# A nanobody against a plasmid maintenance system killer protein

Our starting design is a 116-residue nanobody modelled against mostly helical parts of its target, a plasmid maintenance system killer protein. All structures and binding effects here are computed predictions, not measurements.

Target: MTKDKDKLYFRVEYDSGTKVVWGKAVERQLARLPAQICEKLQAWATDVRLIGIREARRRPGYHDEPLHGQRQGQRSVRLSRSYRAIYLEHESGTVLVEVIEVNKHGY

Starting nanobody: QVQLVESGGGLVQPRGSLRLSCAASGFISTIRFVSWYRQAPGKEREMVSTITPDDGDTNYSDSVKGRFTISRDNAKNTVYLHMNSLKPEDTAVYYCNAFTLFGVPWGQGTQVTVSS

Predicted complex (target, then binder):
């Protein structure tokens, strides 16, 4: 670590240690969606990285809910009236949130 | 931490051609795909074209297919929009946009005016 304590202070203050990731399949979906939806995904991901997934779930407007049936263990977060992200929460030494799908019509 | 700067806009006659450039700087290794958008007066901003730099996959709106081509010069960290067969309806401010690992930065825009 360098002598840039001010920069380190900034990172610590705004970092919960939670990673938000997605694979190439999701990136291909995003490349065909409006930039507005991409911005909403990144805004949510930023919240998760800063305050963690549990606190992010409490924010109004996300309507974060568990999914059932064949999607048991997955969760949905609302990005807009028309779009949601489907994600998995993985347990490890660092909490890992993996977005696995972004789709239209939410429900 | 990614900055995008567009250039190459201007006044052009109908059926003319123009090449826009979007130069990227900063944490460019975080860029996952780059898009061109445009916004005409009184209209909503609309997607024009997208390129994924890693595999060269491209996408175009129906209104520009066959007339516009998106491409990338990796050595210059620049994405181009080659516009051919221009119409007055193509008059707009053209914006470059990137999806990065950490955000969705926009350029400042460059005006394209196709005389009627």
């Amino acid at each position: 670590m360098t002598k840039d304590k001010d920069k380190l202070y900034f990172r610590v203050e705004y970092d919960s240690g939670t990673k938000v990731v997605w694979g190439k399949a999701v990136e291909r979906q995003l490349a065909r969606l409006p930039a507005q939806i991409c911005e909403k995904l990144q805004a949510w991901a930023t919240d998760v990285r800063l305050i963690g997934i549990r606190e992010a779930r409490r924010r109004p407007g996300y309507h974060d809910e568990p999914l059932h049936g064949q999607r048991q263990g997955q969760r949905s977060v609302r990005l807009s009236r028309s779009y949601r992200a489907i994600y998995l929460e993985h347990e490890s030494g660092t909490v890992l949130v993996e977005v696995i799908e972004v789709n239209k019509h939410g429900y | 931490q990614v900055q995008l700067v567009e250039s190459g806009g201007g006044l052009v006659q109908p059926r003319g051609s123009l090449r826009l450039s979007c130069a990227a700087s900063g944490f460019i290794s975080t860029i996952r795909f780059v898009s061109w958008y445009r916004q005409a007066p009184g209209k909503e901003r609309e997607m024009v074209s997208t390129i994924t730099p890693d595999d060269g996959d491209t996408n175009y709106s129906d209104s520009v297919k066959g007339r516009f081509t998106i491409s990338r010069d990796n050595a210059k960290n620049t994405v181009y929009l080659h516009m051919n067969s221009l119409k007055p309806e193509d008059t707009a401010v053209y914006y470059c946009n990137a999806f990065t690992l950490f955000g969705v930065p926009w350029g400042q825009g460059t005006q394209v005016t196709v005389s009627s």

Numbering is sequential along each chain, not by antibody convention. The nanobody's CDR1 and CDR2 meet the target from Lys24 to Arg32, CDR3 lies against its Trp22, Leu30, Cys38, Glu39 and Gln42, and framework residues Tyr37 and Trp106 rest on its Ala35. Each variant is built on the current lead and compared with it. Swapped residues are always the nanobody's.

## Asp54 to Glu, Thr100 to Pro, Phe102 to Val, Gly103 to Asn

Q: Asp54 salt-bridges the target's Lys24. Thr100's backbone hydrogen-bonds to target Gln42, which Phe102 and Gly103 only graze. Is binding lost with these swaps?

A: Yes, predicted binding declines sharply, and no reliable pose emerges. Proline may distort CDR3, but no single swap can be blamed.

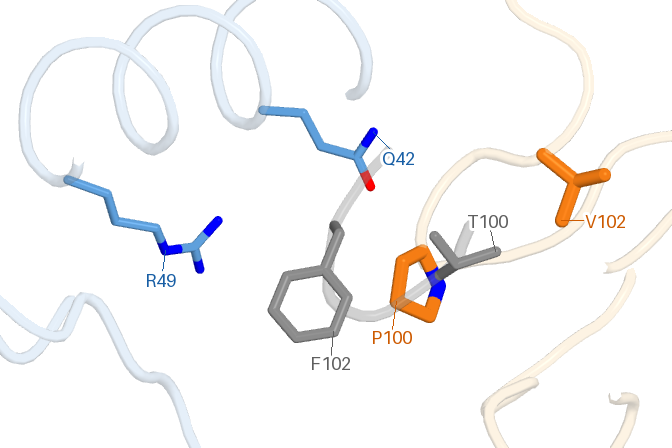
Thr100 to Pro and Phe102 to Val near target Gln42 and Arg49, with old side chains gray, new ones orange and target residues blue. In every panel, a dashed line is a polar contact in that particular model; the description keeps to bonds found in a majority of the models.

## Arg32 to Tyr, Phe33 to Pro, Phe99 to Gln, Gly103 to Asn

Q: Arg32 salt-bridges target Glu27, Phe33 covers target Leu30 and Ala31, Phe99 fills a largely nonpolar target patch, and Gly103 skims target Gln42. What happens to binding if we swap them all?

A: It gets much weaker in the model, with no trustworthy pose. Losing a charge and both aromatic rings plausibly removes too much.

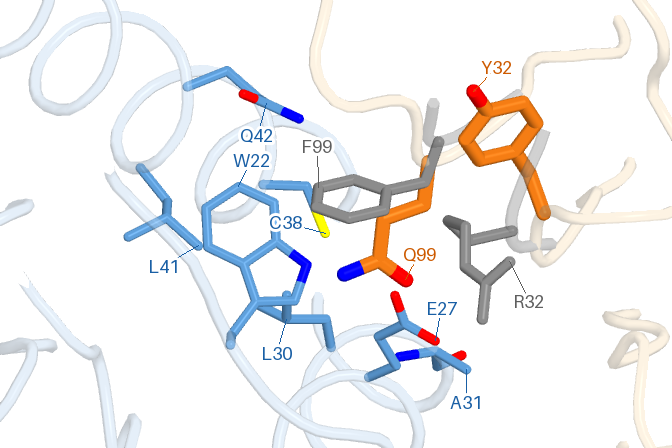
Phe99 to Gln and Arg32 to Tyr, overlaid on the earlier pose near target Trp22, Glu27, Leu30 and Cys38.

## Gly56 to Asp

Q: Gly56, in CDR2, has no lasting contact with the target. Is the Asp variant worth pursuing?

A: Not for binding, which is predicted to be about unchanged. Aspartate finds no steady partner either, so we keep glycine.

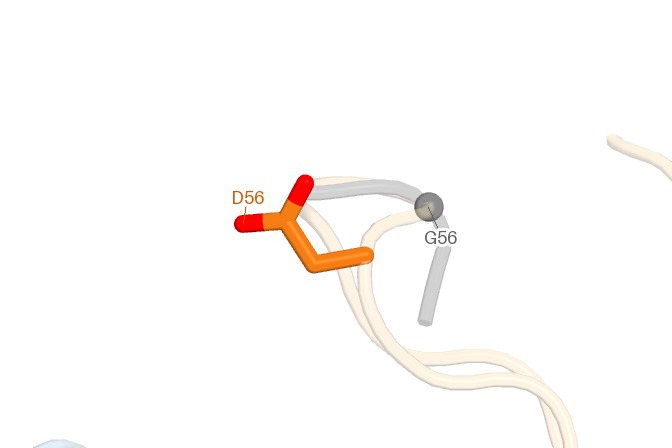
Gly56 to Asp, with the old binder overlaid on the new pose and no target residue close enough to draw.

## Arg32 to Asp, Thr50 to Asp, Asp54 to Tyr, Asn97 to Pro

Q: Arg32 and Asp54 pair with target Glu27 and Lys24. Thr50 hydrogen-bonds to target Ala31's backbone, and Asn97 brushes target Ala35. What's the binding outcome?

A: A large predicted reduction, without a dependable pose. Asp32 could repel Glu27 and Tyr54 cannot form a salt bridge, though neither effect is isolated.

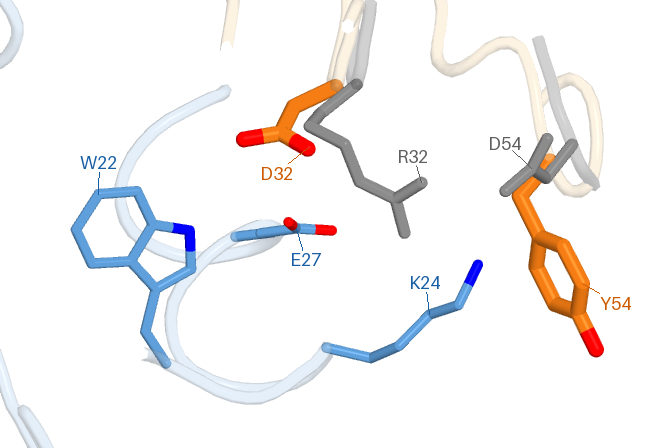
Arg32 to Asp and Asp54 to Tyr, overlaid on the earlier pose near target Trp22, Lys24 and Glu27.

## Thr52 to Phe

Q: Thr52, in CDR2, makes no steady target contact. Is binding lost with Phe?

A: No, it's predicted to be gained, and this becomes the current lead. The ring lies against target Glu27, Arg28 and Ala31, and Phe33 now reaches Glu27 too. The added packing apparently outweighs the hydrogen bonds that Tyr37 and Thr50 lose to the target's backbone.

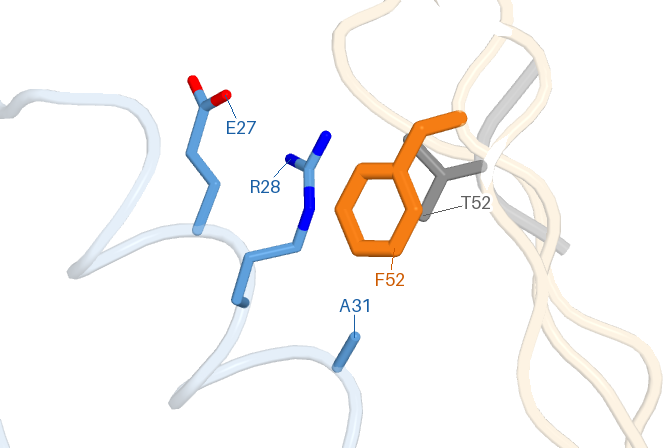
Thr52 to Phe beside target Glu27, Arg28 and Ala31.

## Phe99 to Ile

Q: Phe99, in CDR3, nestles among target Trp22, Leu30, Cys38 and Gln42. What happens to binding if we go with Ile?

A: Predicted binding gets far weaker, and the pose becomes uncertain. Isoleucine is nonpolar too, but its shorter, branched shape probably cannot replace a flat ring.

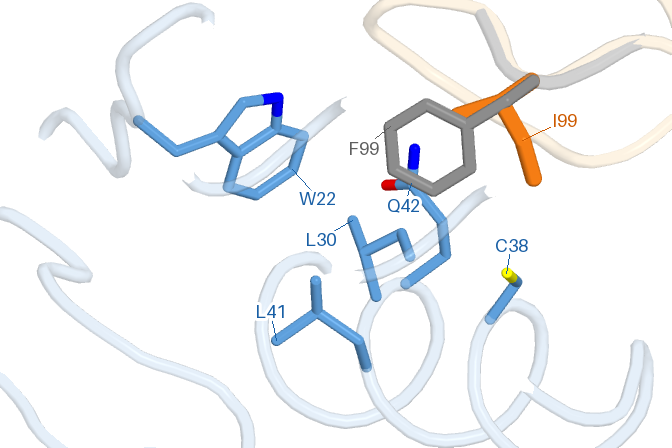
Phe99 to Ile, overlaid on the earlier pose near target Trp22, Leu30, Cys38 and Gln42.

## Phe52 to Tyr

Q: Phe52 rests on target Glu27, Arg28 and Ala31. Is the Tyr variant worth pursuing?

A: No, it's predicted to bind worse. The ring loses Glu27, although Asp55 gains a salt bridge to target Lys24. The hydroxyl may suit this spot poorly.

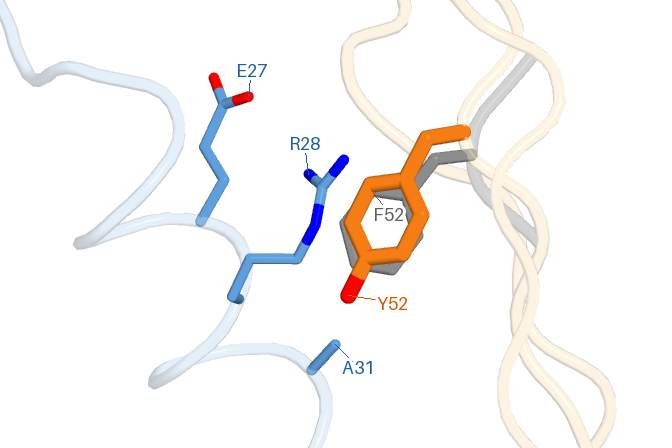
Phe52 to Tyr beside target Glu27, Arg28 and Ala31.

## Gly103 to Tyr

Q: Gly103, in CDR3, only grazes target Gln42. What's the binding outcome of Tyr?

A: No meaningful predicted shift, so the current lead stands. Tyrosine merely skims Gln42 as well, while Val104 slips off that residue.

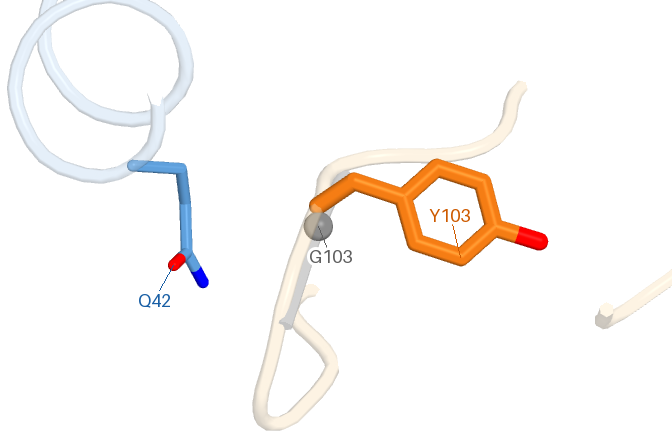
Gly103 to Tyr near target Gln42.

## Arg32 to Gln

Q: Arg32, in CDR1, lies against target Glu27 and salt-bridges it. Is binding lost with Gln?

A: Yes, computed binding declines steeply. Glutamine still touches Glu27 and hydrogen-bonds to target Trp22, but it is neutral. Positive charge likely matters beside this glutamate.

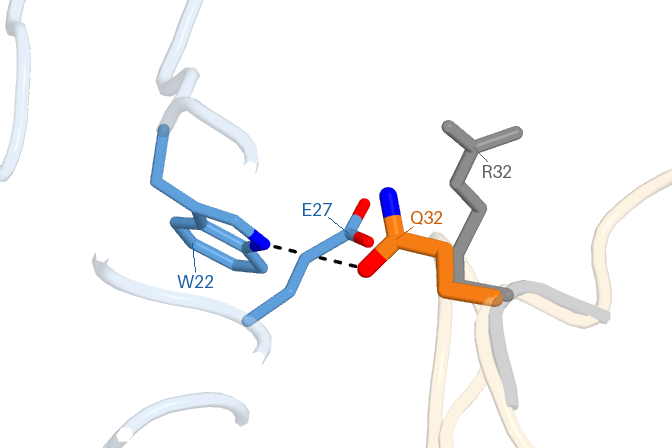
Arg32 to Gln near target Trp22 and Glu27, with the old binder overlaid on the new pose.

## Phe52 to Asp

Q: Phe52 still covers target Glu27, Arg28 and Ala31. What happens to binding if we go with Asp?

A: It's predicted to weaken. Aspartate salt-bridges target Lys24 and Tyr37 regains its hydrogen bond, but these seem not to repay the lost packing.

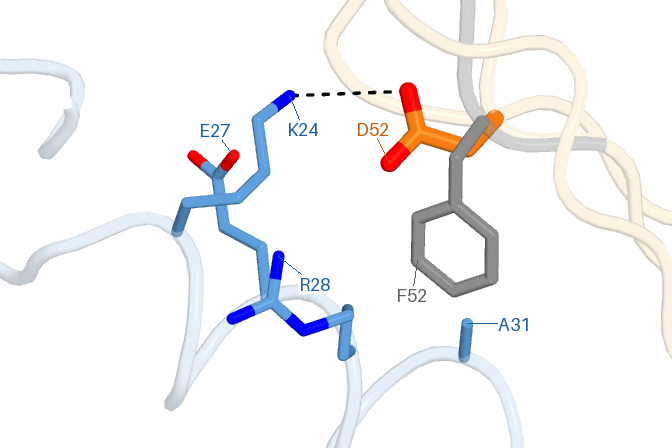
Phe52 to Asp near target Lys24, Glu27, Arg28 and Ala31.

## Phe52 to Trp, Asp54 to Gly, Asp55 to Ser, Gly103 to Asn

Q: Beside Phe52's contact with the target helix, Asp54 and Asp55 pair with target Lys24 and Arg28. Gly103 skims target Gln42. Is this variant worth pursuing?

A: No, it's predicted to bind far worse. Tryptophan keeps the ring's contacts and Asn103 stays peripheral, but both salt bridges vanish. Their loss is a likely cause, though untested alone.

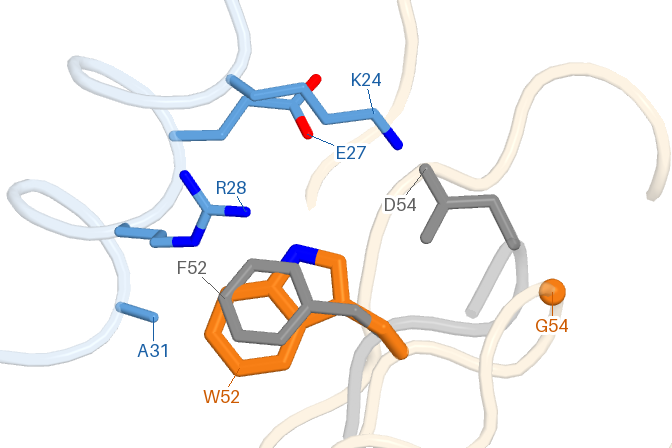
Phe52 to Trp and Asp54 to Gly near target Lys24, Glu27, Arg28 and Ala31.

## Gly103 to Asn

Q: Gly103 sits at the fringe of target Gln42. What's the binding outcome of Asn by itself?

A: A predicted improvement, which we carry forward. Asparagine also just grazes Gln42, so contacts don't explain the gain. Notice that a helpful swap can hide within unfavorable combinations.

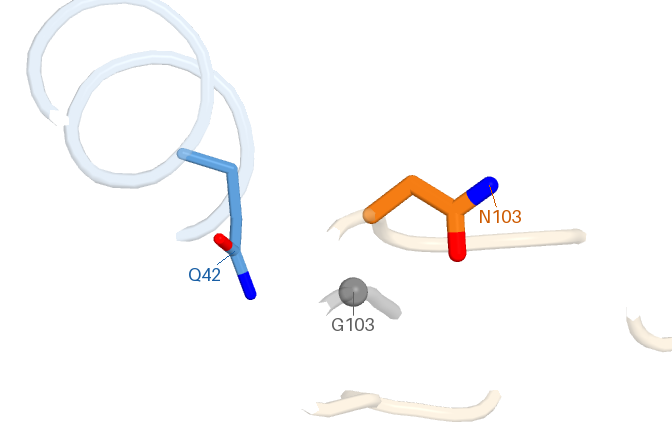
Gly103 to Asn near target Gln42.

## Ile28 to Thr, Arg32 to Lys, Phe52 to Leu, Leu101 to Arg

Q: Ile28 has no steady target contact, Arg32 pairs with target Glu27, and Phe52 lies on the same helix. Leu101 brushes target Trp22, Gln42 and Arg49. Is binding lost with these swaps?

A: No, it's predicted to be gained, and all four enter the current lead. Lys32 touches Glu27 without a salt bridge, Leu52 covers target Arg28 and Ala31, and Thr28 and Arg101 remain peripheral. Tyr37 recovers its hydrogen bond to target Ala35, while Phe33 leaves Glu27. No single swap earns the credit.

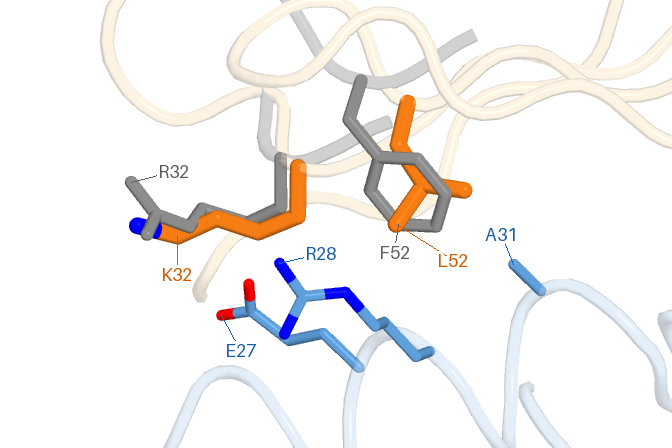
Phe52 to Leu and Arg32 to Lys beside target Glu27, Arg28 and Ala31.

## Thr50 to Ser

Q: Thr50, in CDR2, rests on target Ala31. What happens to binding if we go with Ser?

A: Nothing really; the prediction is roughly unchanged, and threonine stays. Serine adds a hydrogen bond to Ala31's backbone, Phe33 and Leu52 reach target Glu27, and Leu52 leaves Ala31. These shifts may cancel.

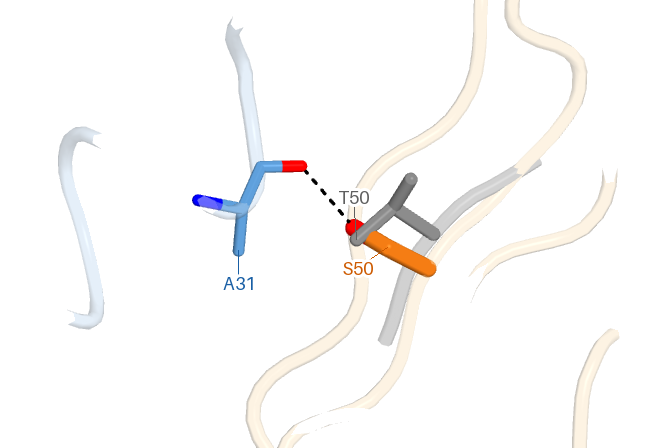
Thr50 to Ser beside target Ala31.

## Phe99 to Trp

Q: Phe99 sits among target Trp22, Leu30, Cys38 and Gln42. Is the Trp variant worth pursuing?

A: No, it's expected to bind much worse. Tryptophan keeps those contacts and adds target Leu41, so lost contact is no explanation. With isoleucine also disfavored, the site seems to need phenylalanine's size and shape.

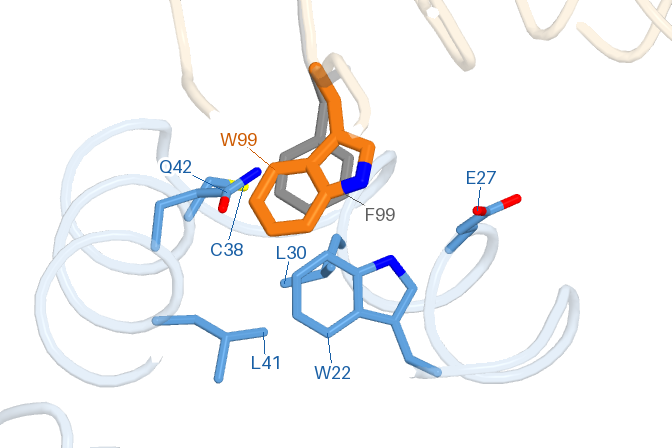
Phe99 to Trp among target Trp22, Leu30, Cys38, Leu41 and Gln42.

## Thr50 to Val, Leu52 to Phe, Asp55 to Asn, Arg101 to Ile

Q: Thr50 and Leu52 touch target Ala31, Leu52 and Asp55 engage target Arg28, and Arg101 skims target Trp22, Gln42 and Arg49. What's the binding outcome?

A: A predicted reduction. Val50 and Phe52 keep the packing, Phe33 reaches target Glu27, and Ile101's backbone hydrogen-bonds to Arg49. Neutral Asn55 loses the salt bridge to Arg28, a plausible but unisolated cause.

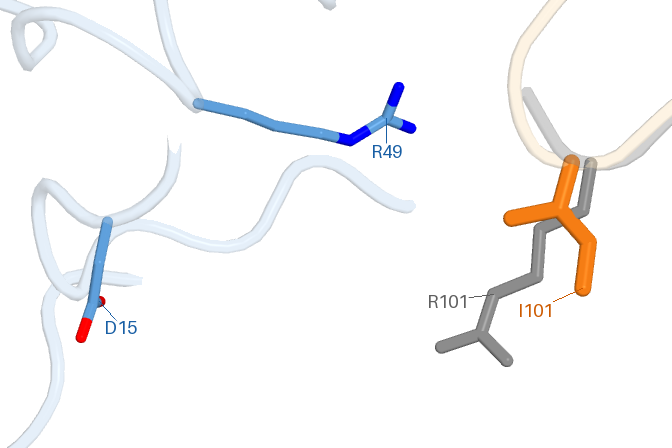
Arg101 to Ile near target Asp15 and Arg49.

## Leu52 to Thr

Q: Leu52 lies against target Arg28 and Ala31. Is binding lost with a return to Thr?

A: Yes, modelled binding declines, even though Lys32 gains a salt bridge to target Glu27. Threonine again makes no steady contact and is probably too short.

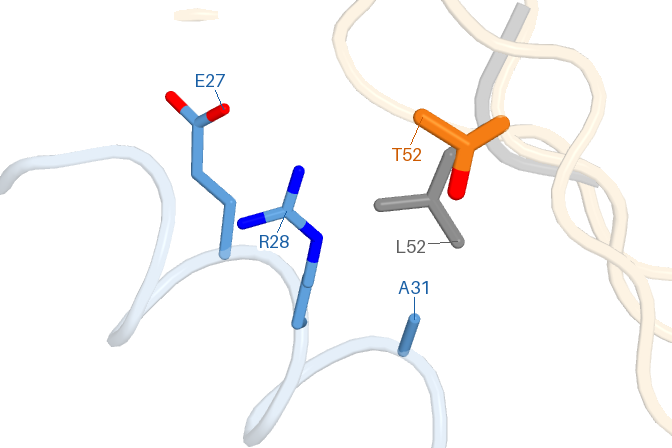
Leu52 to Thr near target Glu27, Arg28 and Ala31.

## Val104 to Ile

Q: Val104, in CDR3, presses against target Cys38, Glu39 and Gln42. What happens to binding if we go with Ile?

A: It gets far weaker in the prediction. The contacts are unchanged and don't explain this, though the extra carbon may crowd a snug fit.

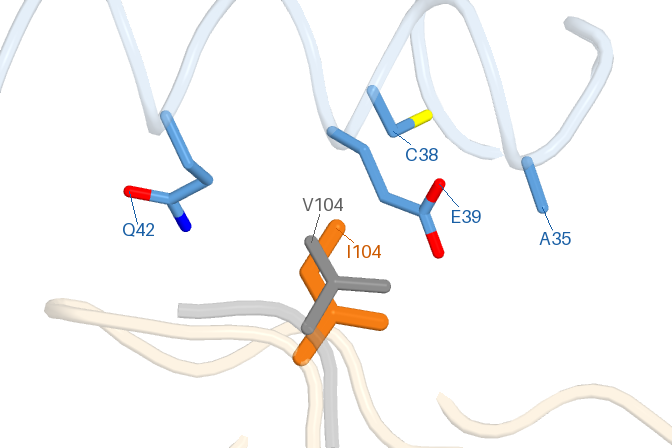
Val104 to Ile beside target Ala35, Cys38, Glu39 and Gln42.

## What this target wants

The best design carries Ile28 to Thr, Arg32 to Lys, Thr52 to Leu, Leu101 to Arg and Gly103 to Asn. It is predicted to bind far better than the start, with a confidently modelled interface.

Final nanobody: QVQLVESGGGLVQPRGSLRLSCAASGFTSTIKFVSWYRQAPGKEREMVSTILPDDGDTNYSDSVKGRFTISRDNAKNTVYLHMNSLKPEDTAVYYCNAFTRFNVPWGQGTQVTVSS

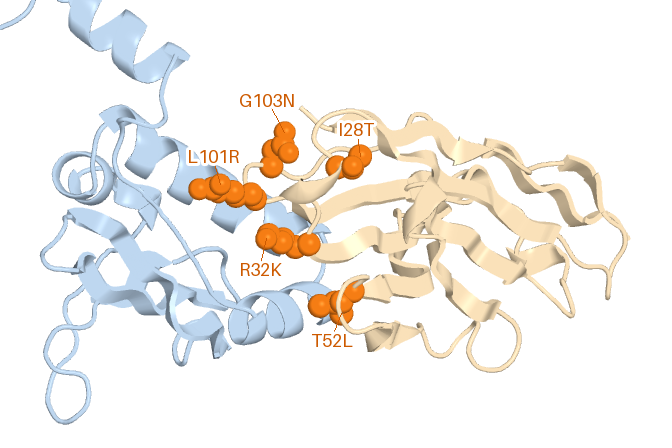
The final complex, with the target pale blue, the nanobody pale orange and changed side chains as orange spheres.

In CDR3, the predictions favor an exact nonpolar fit: Phe99 among target Trp22, Leu30, Cys38 and Gln42, and Val104 against target Cys38, Glu39 and Gln42. They also favor Asn103, for unclear reasons.

Along the target's charged helix, they favor Phe or Leu at nanobody position 52, covering target Arg28 and Ala31, and Arg or Lys at position 32, beside target Glu27. Asp54 and Asp55, facing target Lys24 and Arg28, look worth keeping, though they were only swapped in combinations. Thr or Ser serves at position 50. The nanobody's Phe33, Tyr37, Thr100 and Trp106 complete the interface but were never tested alone.

The predictions argue against resizing positions 99 or 104, neutralizing position 32, or putting Thr, Asp or Tyr at position 52. An added hydrogen bond or salt bridge does not by itself mean better predicted binding.